The target is a Bradyrhizobium protein containing an antitoxin Xre/MbcA/ParS-like toxin-binding domain.

Target sequence: MTRNEYVRHSKEHALSLLKAGRAHEAVAWMMTNMRVSPSFRIPREIHAIGICAAAANDAAGVRAYIEGFV

Starting antibody Fv, with VH and VL each numbered sequentially: VH: QVQLVQSGAEVKKPGASVKVSCKASGYTFTNDFINWVRQAPGQGLEWMGWIFPGRGYTNYAQKVQGRVTMTADTSTSTAYMDLRSLRSDDTAVYYCARRHVDRSVHDSSYMDVWGQGTTVTVSS VL: DIVMTQTPLSLSVTPGQPASISCKSSQSLVDDDGDTYLYWYLQKPGQPPQLLIYEVSNRASGVPDRFSGSGSGTDFTLKISRVEAEDVGIYYCMQISIISVTFGQGTKVEIK

Folding the sequences together gives this model.
């Protein structure tokens, strides 16, 4: 599986969790899957955005967090 | 150039509140964090919290939790720090500082741009 | 909260001589990915703080090579190979967790 395919599949699953109303699980899924390789490292504050969005029940914020991964 | 410009000095009495402004320019305000850091006379730096202006998310230091509110107005690219129930030991210079983040690359200088500081004096 | 402890708190240096500042954290600053979020700042008299070193040992843009950072885990060091008059000020170490930031107490560096 290529890097781009892995990122896309991870985002698709997280978005499906979000659509099912499982925002905290969607964020946790992205955090876990973006840590499996050094090539996915990002500033840790980006994950804080996802955590805060889920805690605030901000579904649009969670979606923006997920969709921002490339 | 990236720049943060803060509001002017304030003198307050104990029990009052203060609202310090921080106007950003030279970058996309909604993409980065704004941190607030204060420094009492002759003392070290104390982190107060951050705001992510893009969504309005905040996180506050435990020491000021309950007394501070950080907000942002994206239409004017301005962040605000409101500190309530002021005490004499809140006398300090208050700084705003940008945390630049790049989603795709961890190549960062944390709090790379600072405002000039705002002196708040709390005296009876 | 992570506590950051600097030593010494004050340092008086003859111009051209080296200086060394220690910073110790109450817990490891290495994250699960192996990155260490330890930073050094200089606050010159009458100025806001300025970034010197990011992530232990990387010099920020425009910082002279006489500044170097090192360390791992909980023990970190900032070295100035030859102190100059413009290096006077207060040096702070800083850590970043996911949700919070903590500074050391600061080390005041003066010229004799």
């Amino acid at each position: 599986m290529t890097r781009n395919e892995y990122v896309r599949h991870s985002k698709e699953h997280a978005l499906s969790l979000l659509k099912a109303g499982r925002a905290h699980e969607a964020v946790a899924w992205m955090m876990t899957n973006m840590r499996v390789s050094p090539s996915f490292r990002i500033p840790r504050e980006i994950h804080a955005i996802g955590i805060c969005a889920a805690a605030a029940n901000d579904a649009a914020g969670v979606r923006a967090y997920i969709e921002g991964f490339v | 150039q990236v720049q943060l410009v803060q509001s002017g000095a304030e003198v307050k009495k104990p029990g009052a509140s203060v609202k310090v402004s921080c106007k950003a320019s030279g970058y996309t305000f909604t993409n980065d964090f704004i941190n607030w850091v204060r420094q009492a006379p002759g003392q070290g730096l104390e982190w107060m919290g951050w705001i992510f202006p893009g969504r309005g998310y905040t996180n506050y230091a435990q020491k000021v939790q309950g007394r501070v509110t950080m907000t942002a107005d994206t239409s004017t690219s301005t962040a605000y720090m409101d500190l309530r129930s002021l005490r004499s030991d809140d006398t300090a210079v208050y700084y705003c500082a940008r945390r630049h983040v790049d989603r795709s690359v961890h190549d960062s200088s944390y709090m790379d741009v600072w405002g000039q500081g705002t002196t708040v004096t709390v005296s009876s | 909260d992570i506590v950051m402890t600097q030593t010494p708190l004050s340092l008086s240096v003859t111009p051209g001589q080296p200086a060394s500042i220690s910073c110790k954290s109450s817990q490891s600053l290495v994250d699960d990915d192996g990155d260490t979020y330890l930073y050094w700042y200089l606050q010159k008299p009458g100025q806001p703080p300025q970034l010197l070193i990011y992530e232990v040992s990387n010099r920020a843009s425009g910082v002279p090579d006489r500044f170097s950072g090192s360390g791992s885990g909980t023990d970190f060091t900032l070295k100035i190979s030859r102190v100059e008059a413009e290096d006077v000020g207060i040096y702070y170490c800083m850590q970043i967790s996911i949700i919070s930031v903590t500074f050391g107490q600061g080390t005041k560096v003066e010229i004799k």

Every structure and binding effect here is a computational prediction, not a measurement.

The first variant puts glutamate in place of VH Ser108, a CDR-H3 residue with no consistent target contact. The model estimates that binding is about unchanged, so the starting design remains the incumbent, the best so far. The glutamate finds no partner either, although VL Asp33 gains a salt bridge to target Arg35.

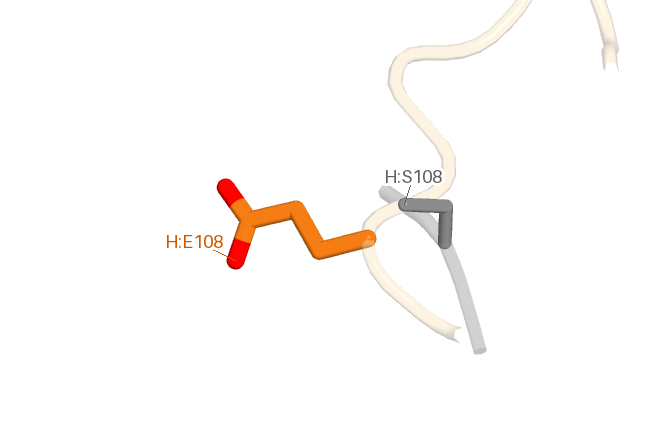
Glutamate (orange) in place of VH Ser108 (gray), with no target residue (otherwise blue) near enough to draw. These views use one predicted model apiece and draw its polar contacts as dashes; the text follows the consensus of the predictions, so the two can differ.

Next come glutamate in place of VH Phe33, methionine in place of both VH Phe52 and VH Tyr57, and tryptophan in place of VL Asp35. The three original aromatics all touch target Ile49, while the aspartate pairs with target Arg41. Predicted affinity falls sharply. No reliable pose emerges, plausibly because so much ring packing disappears along with a salt bridge.

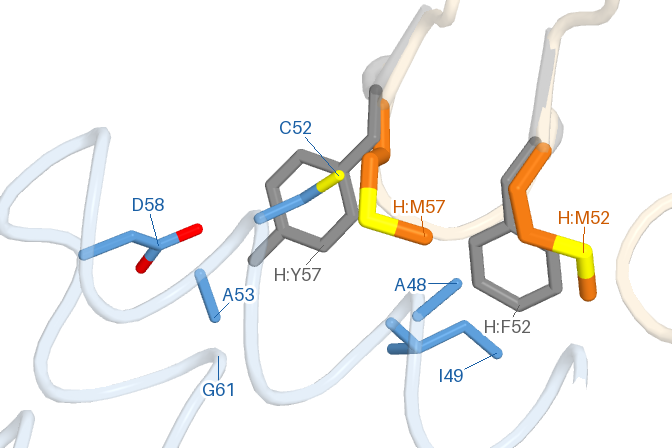
Methionines in place of VH Tyr57 and Phe52, overlaid on the earlier pose near target Ile49, Cys52 and Asp58.

Another variant has glycine in place of VH Tyr57, lysine in place of VL Asp32 and leucine in place of VL Tyr37. Their target partners include Asp58, Arg35 and Arg44, respectively. The modelled interface is likely far worse than the incumbent's. The binder cannot be placed confidently; losing two rings and putting a positive charge near an arginine could both contribute.

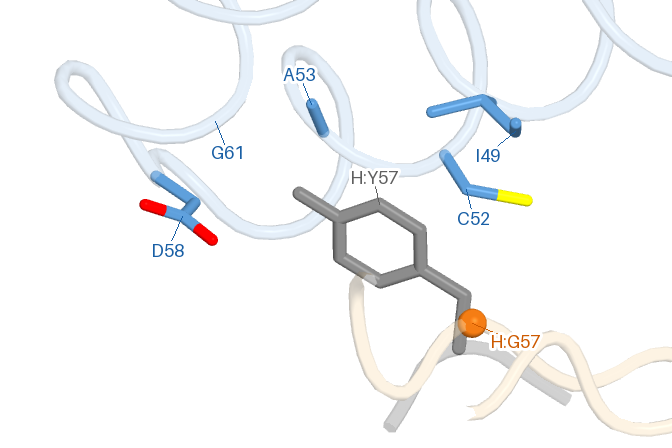
Glycine in place of VH Tyr57, overlaid on the earlier pose near target Ile49, Cys52 and Asp58.

Now leucine goes in place of VH Arg99, serine in place of VH Asp107, glycine in place of VH Ser109 and asparagine in place of VL Asp35. VH Arg99 and VL Asp35 form salt bridges with target Glu45 and Arg41, respectively; the other two lack steady contacts. The result is predicted to be a better binder and becomes the incumbent.

The leucine still rests against target Glu45, the glycine backbone hydrogen-bonds to it, and the asparagine grazes target Arg41. VH His106 also gains contacts with target Ser39 and the Arg41 backbone. A better-seated CDR-H3 may outweigh the lost salt bridges, though no single change can take the credit.

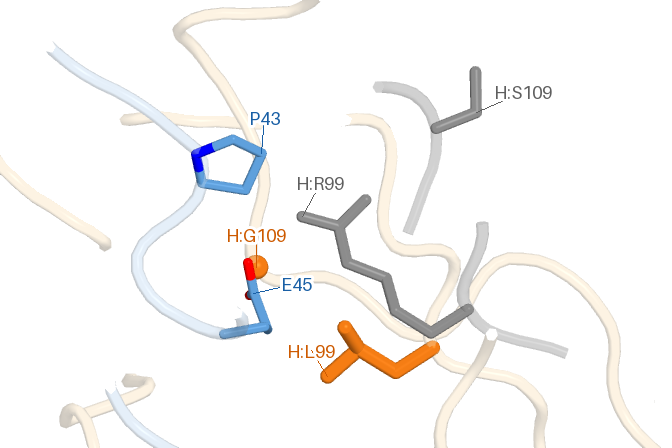
Leucine in place of VH Arg99 and glycine in place of VH Ser109, beside target Pro43 and Glu45.

Isoleucine in place of VH Phe52 alters a CDR-H2 contact with target Ile49. The change is predicted to be detrimental to binding. Isoleucine still reaches that residue, but VH Tyr57 no longer does, suggesting that the phenylalanine ring helps position its neighbor.

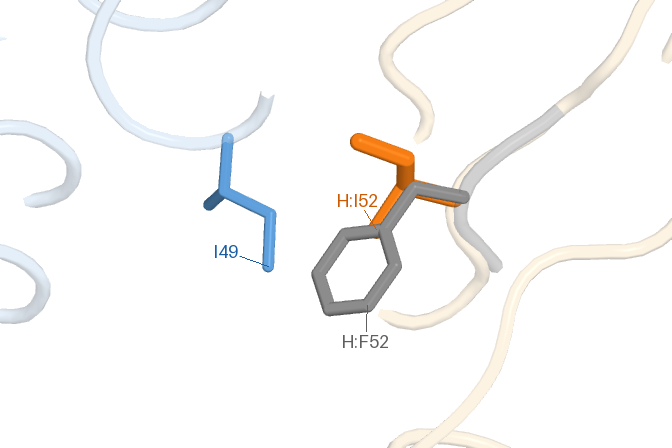
Isoleucine in place of VH Phe52, beside target Ile49.

Glutamine then goes in place of both VH Tyr57 and VH His106. The tyrosine covers target Ile49, Cys52, Ala53 and Asp58, while the histidine hydrogen-bonds to the target backbone at Pro38 and Arg41. The model estimates greatly diminished binding and settles on no dependable pose. Glutamine can form hydrogen bonds, but probably cannot replace the flat packing surface of a ring.

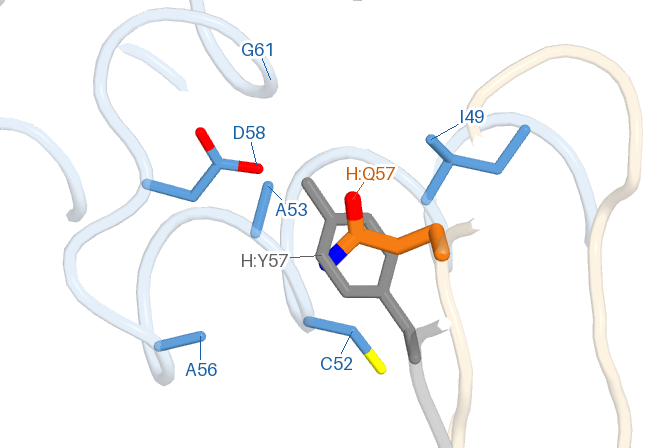
Glutamine in place of VH Tyr57, with target Ile49, Cys52, Ala53 and Asp58.

In CDR-L3, tyrosine goes in place of VL Val101, which has no regular target partner. Predicted affinity improves, making this the incumbent. The tyrosine only brushes target Glu45, and VL Asp32 loses its salt bridge to target Arg35, so the contacts do not readily explain the gain.

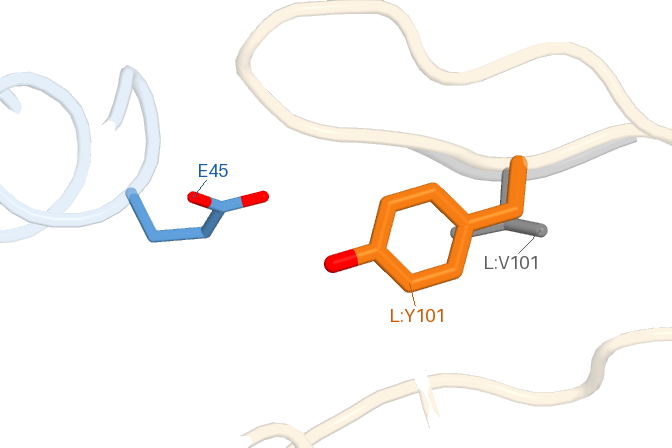
Tyrosine in place of VL Val101, near target Glu45.

The next variant pairs leucine in place of VH Phe33 with tyrosine in place of VH Arg103. The phenylalanine touches target Glu45 and Ile49, the arginine target Ile46 and Gly68. The computed interface is likely better than the incumbent's, and both changes carry forward.

Leucine keeps the same partners. Tyrosine spreads across target Ile42, Ile46, Gly68 and Phe69 and hydrogen-bonds to the backbone of target Tyr65. This largely nonpolar patch plausibly suits a ring better than a charge, though neither change is tested alone.

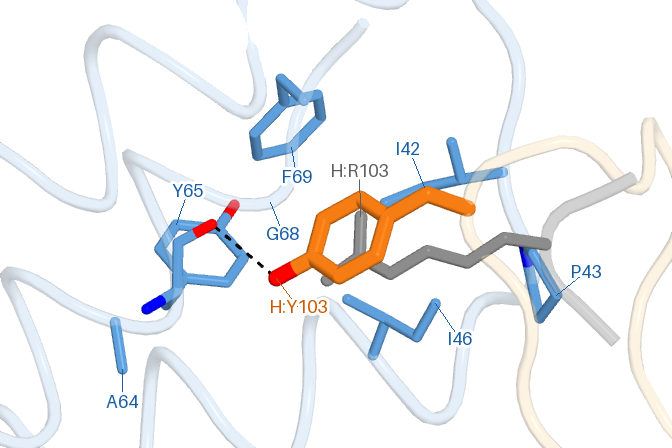
Tyrosine in place of VH Arg103, among target Ile42, Ile46, Tyr65, Gly68 and Phe69.

Phenylalanine returns in place of VH Leu33, alongside tryptophan in place of VH Tyr103, tyrosine in place of VH His106 and glutamate in place of VL Val30. The first two hold the contacts just described, the histidine bonds to target Arg41, and the valine has no steady partner. This is predicted to be a far poorer binder.

Tryptophan lacks the target Ile42 contact and the hydrogen bond to target Tyr65. VH Tyr106 bonds to target Arg3 instead of Arg41, and VL Asp31 loses its salt bridge to target Arg44. Bulkier rings may be disturbing the polar contacts.

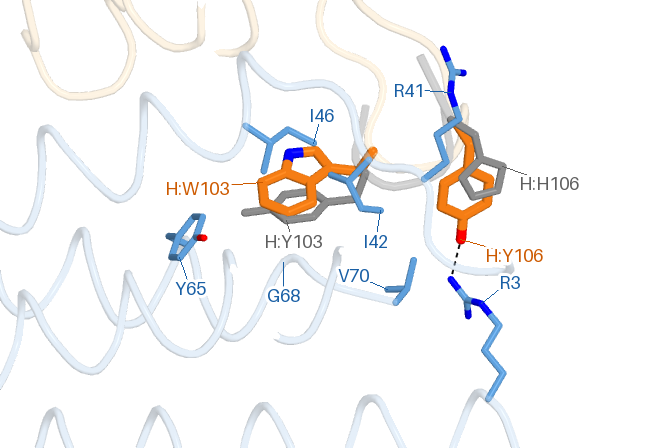
Tryptophan in place of VH Tyr103 and tyrosine in place of VH His106, near target Arg3, Arg41, Ile46 and Tyr65.

Phenylalanine in place of VL Tyr101 removes just the hydroxyl from a residue that, in the current incumbent, touches and hydrogen-bonds to target Glu45. The change is predicted to be strongly detrimental to binding. Phenylalanine makes no lasting contact, which suggests that the hydroxyl is what ties this ring to the target.

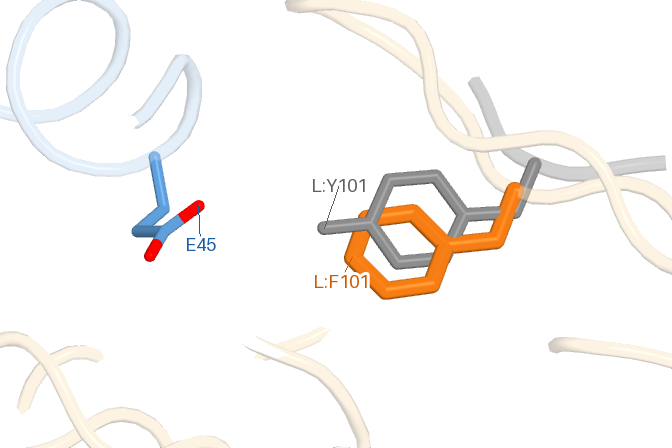
Phenylalanine in place of VL Tyr101, near target Glu45.

Next are valine in place of VH Leu99, leucine in place of VH Val105, tryptophan in place of VL Tyr37 and glycine in place of VL Tyr101. VH Leu99 and VL Tyr101 meet target Glu45, VH Val105 touches target Pro43, and VL Tyr37 engages target Arg41 and Arg44. The model estimates much weaker binding. Valine and tryptophan retain packing, while the new leucine only skims target Arg41. Both tyrosine hydrogen bonds vanish, a likely part of the cost.

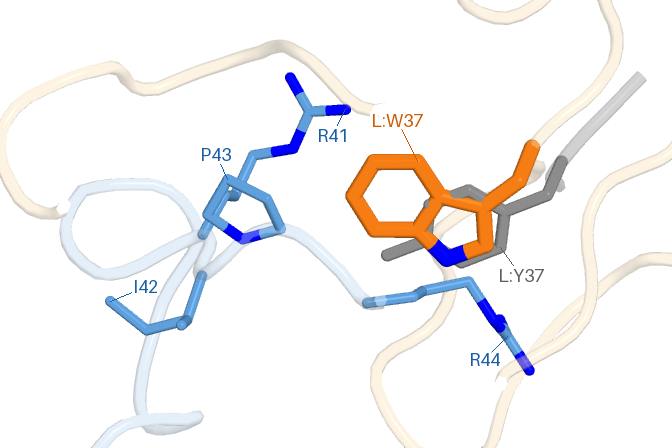
Tryptophan in place of VL Tyr37, beside target Arg41 and Arg44.

Glutamate goes in place of VH Gly109, whose backbone hydrogen-bonds to target Glu45. Predicted affinity worsens greatly. The new residue adds packing against target Pro43 and Glu45 and bonds to the target backbone, but brings its negative charge close to that of Glu45. Repulsion and crowding probably outweigh those additions, and other CDR-H3 contacts slip away.

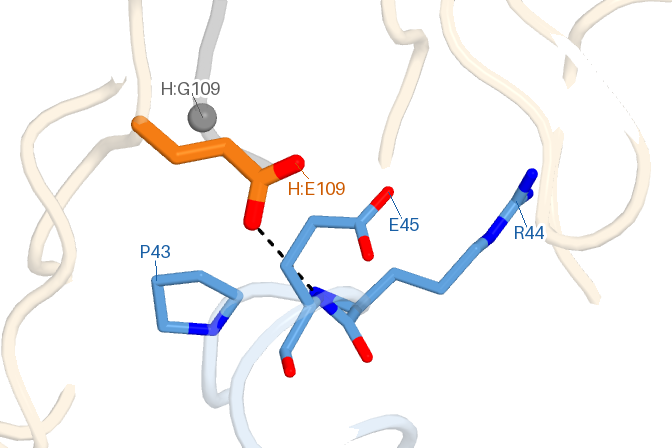
Glutamate in place of VH Gly109, beside target Pro43, Arg44 and Glu45.

Another variant combines threonine in place of VH Val101, serine in place of VH Asp102 and serine in place of VL Ile96. The valine touches target Ile46, the aspartate grazes target Pro43 and Ile46, and the isoleucine backbone bonds to target Arg44. The modelled interface is likely better, and this variant becomes the incumbent.

Contacts at the two VH positions change little, while VL Ser96 keeps the backbone bond and adds a side-chain hydrogen bond to target Arg44. That is a plausible source of the gain, though the changes are not separated.

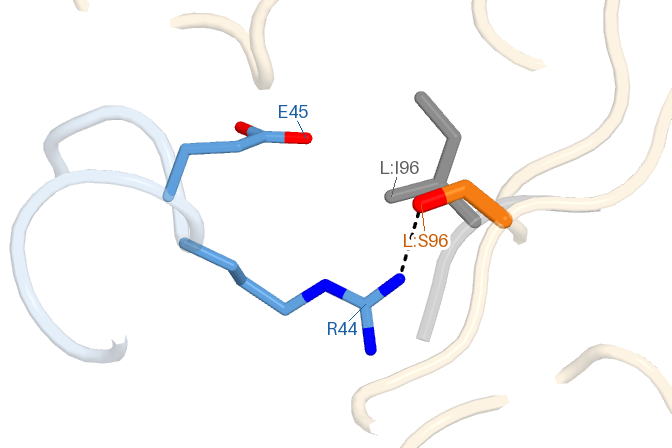
Serine in place of VL Ile96, beside target Arg44 and Glu45.

Now methionine goes in place of VH Phe52, arginine in place of VH Tyr57 and leucine in place of VH Tyr103. The original rings cover the target patches around Ile49 and Ile46. The outcome is predicted to be a much poorer binder. It adopts a different pose, with methionine and arginine near target Asn33 and leucine on target Arg35, suggesting that the rings together help fix the binding site.

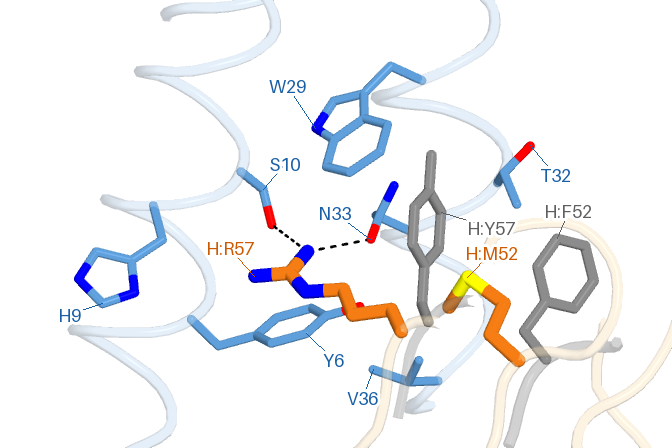
Arginine in place of VH Tyr57 and methionine in place of VH Phe52, with the old binder overlaid on the new pose near target Tyr6, Ser10, Thr32 and Asn33.

Phenylalanine in place of VH Tyr103 comes with tryptophan in place of VL Tyr37. These tyrosines hydrogen-bond to the target's Tyr65 backbone and Arg41, respectively. Together, the changes are predicted to harm binding severely. Both new rings still pack, but both bonds disappear, and target Arg44 loses polar contacts with VL Asp31 and VL Ser96. Aromatic bulk alone seems insufficient.

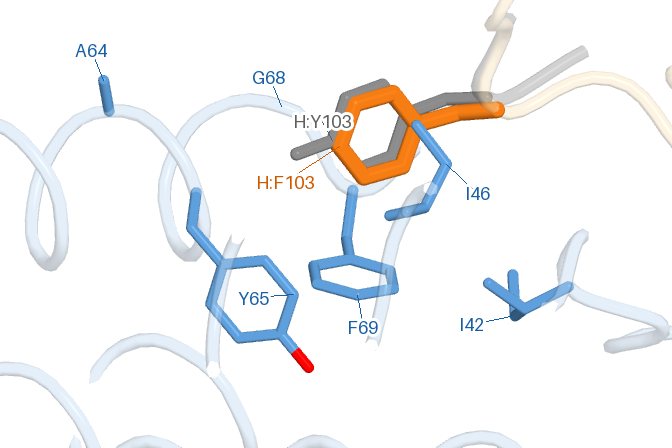
Phenylalanine in place of VH Tyr103, among target Ile46, Tyr65, Gly68 and Phe69.

A further variant has tryptophan in place of VH Phe52, isoleucine in place of VH Tyr57, alanine in place of VH Ser102 and serine in place of VH Gly109. Both original rings touch target Ile49, the serine brushes the patch around target Pro43, and the glycine bonds to target Glu45. The model estimates sharply diminished binding. The pose shifts, isoleucine scarcely reaches target Ile49, and the other three make no steady contact. The reshaped loops probably no longer fit this surface.

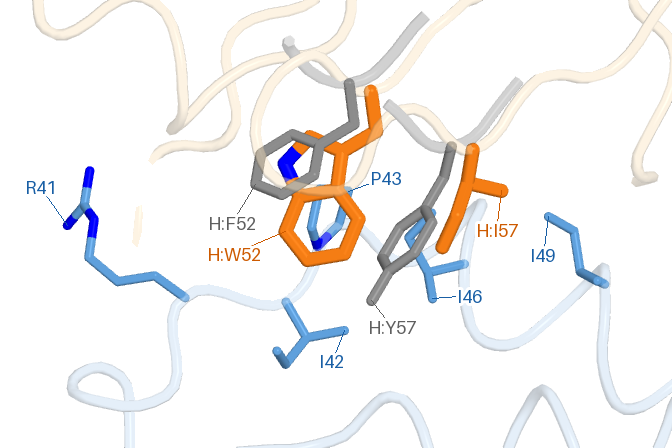
Isoleucine in place of VH Tyr57 and tryptophan in place of VH Phe52, with the old binder overlaid on the new pose near target Ile46 and Ile49.

The best design overall is the standing incumbent, predicted to bind far better than the start and modelled with a confident interface. It carries Leu33, Leu99, Thr101, Ser102, Tyr103, Ser107 and Gly109 in VH, and Asn35, Ser96 and Tyr101 in VL.

Final sequence: VH: QVQLVQSGAEVKKPGASVKVSCKASGYTFTNDLINWVRQAPGQGLEWMGWIFPGRGYTNYAQKVQGRVTMTADTSTSTAYMDLRSLRSDDTAVYYCARLHTSYSVHSSGYMDVWGQGTTVTVSS VL: DIVMTQTPLSLSVTPGQPASISCKSSQSLVDDDGNTYLYWYLQKPGQPPQLLIYEVSNRASGVPDRFSGSGSGTDFTLKISRVEAEDVGIYYCMQSSIISYTFGQGTKVEIK

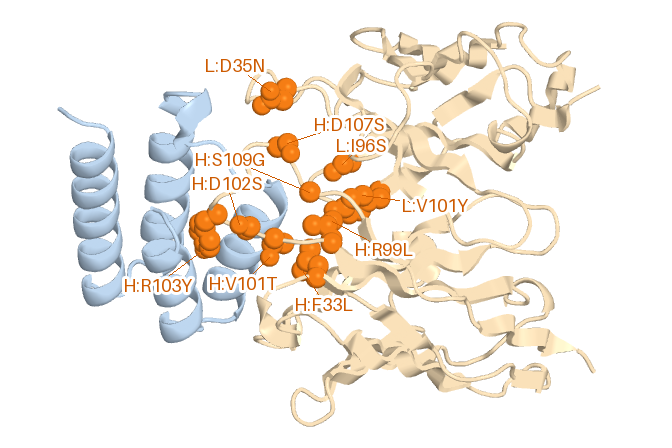
The final complex, with the target pale blue, the binder pale orange and side chains that differ from the start as orange spheres.

Against this target, the predictions favor rings on two nonpolar patches. VH Phe52 and VH Tyr57 cover target Ile49, with the tyrosine also bonding to target Asp58, which pairs with VH Arg55. VH Tyr103 covers target Ile42, Ile46 and Phe69 while bonding to the target backbone.

Around target Glu45, they favor uncharged partners: leucines at VH 33 and 99 for packing, glycine at VH 109 for a backbone bond, and the hydroxyl of VL Tyr101. Target Arg41 and Arg44 are best met by acidic or hydrogen-bonding side chains, here VL Asp31, Tyr37, Glu55 and Ser96, with VH His106 holding the nearby target backbone.

The clearest things to avoid, each tested alone, are glutamate at VH 109, phenylalanine at VL 101 and, less severely, isoleucine at VH 52. Every variant that replaces VH Tyr57, VH Tyr103, VH His106 or VL Tyr37 is also predicted to bind far worse, although always alongside other changes. Where a tyrosine both packs and hydrogen-bonds, the predictions favor keeping it.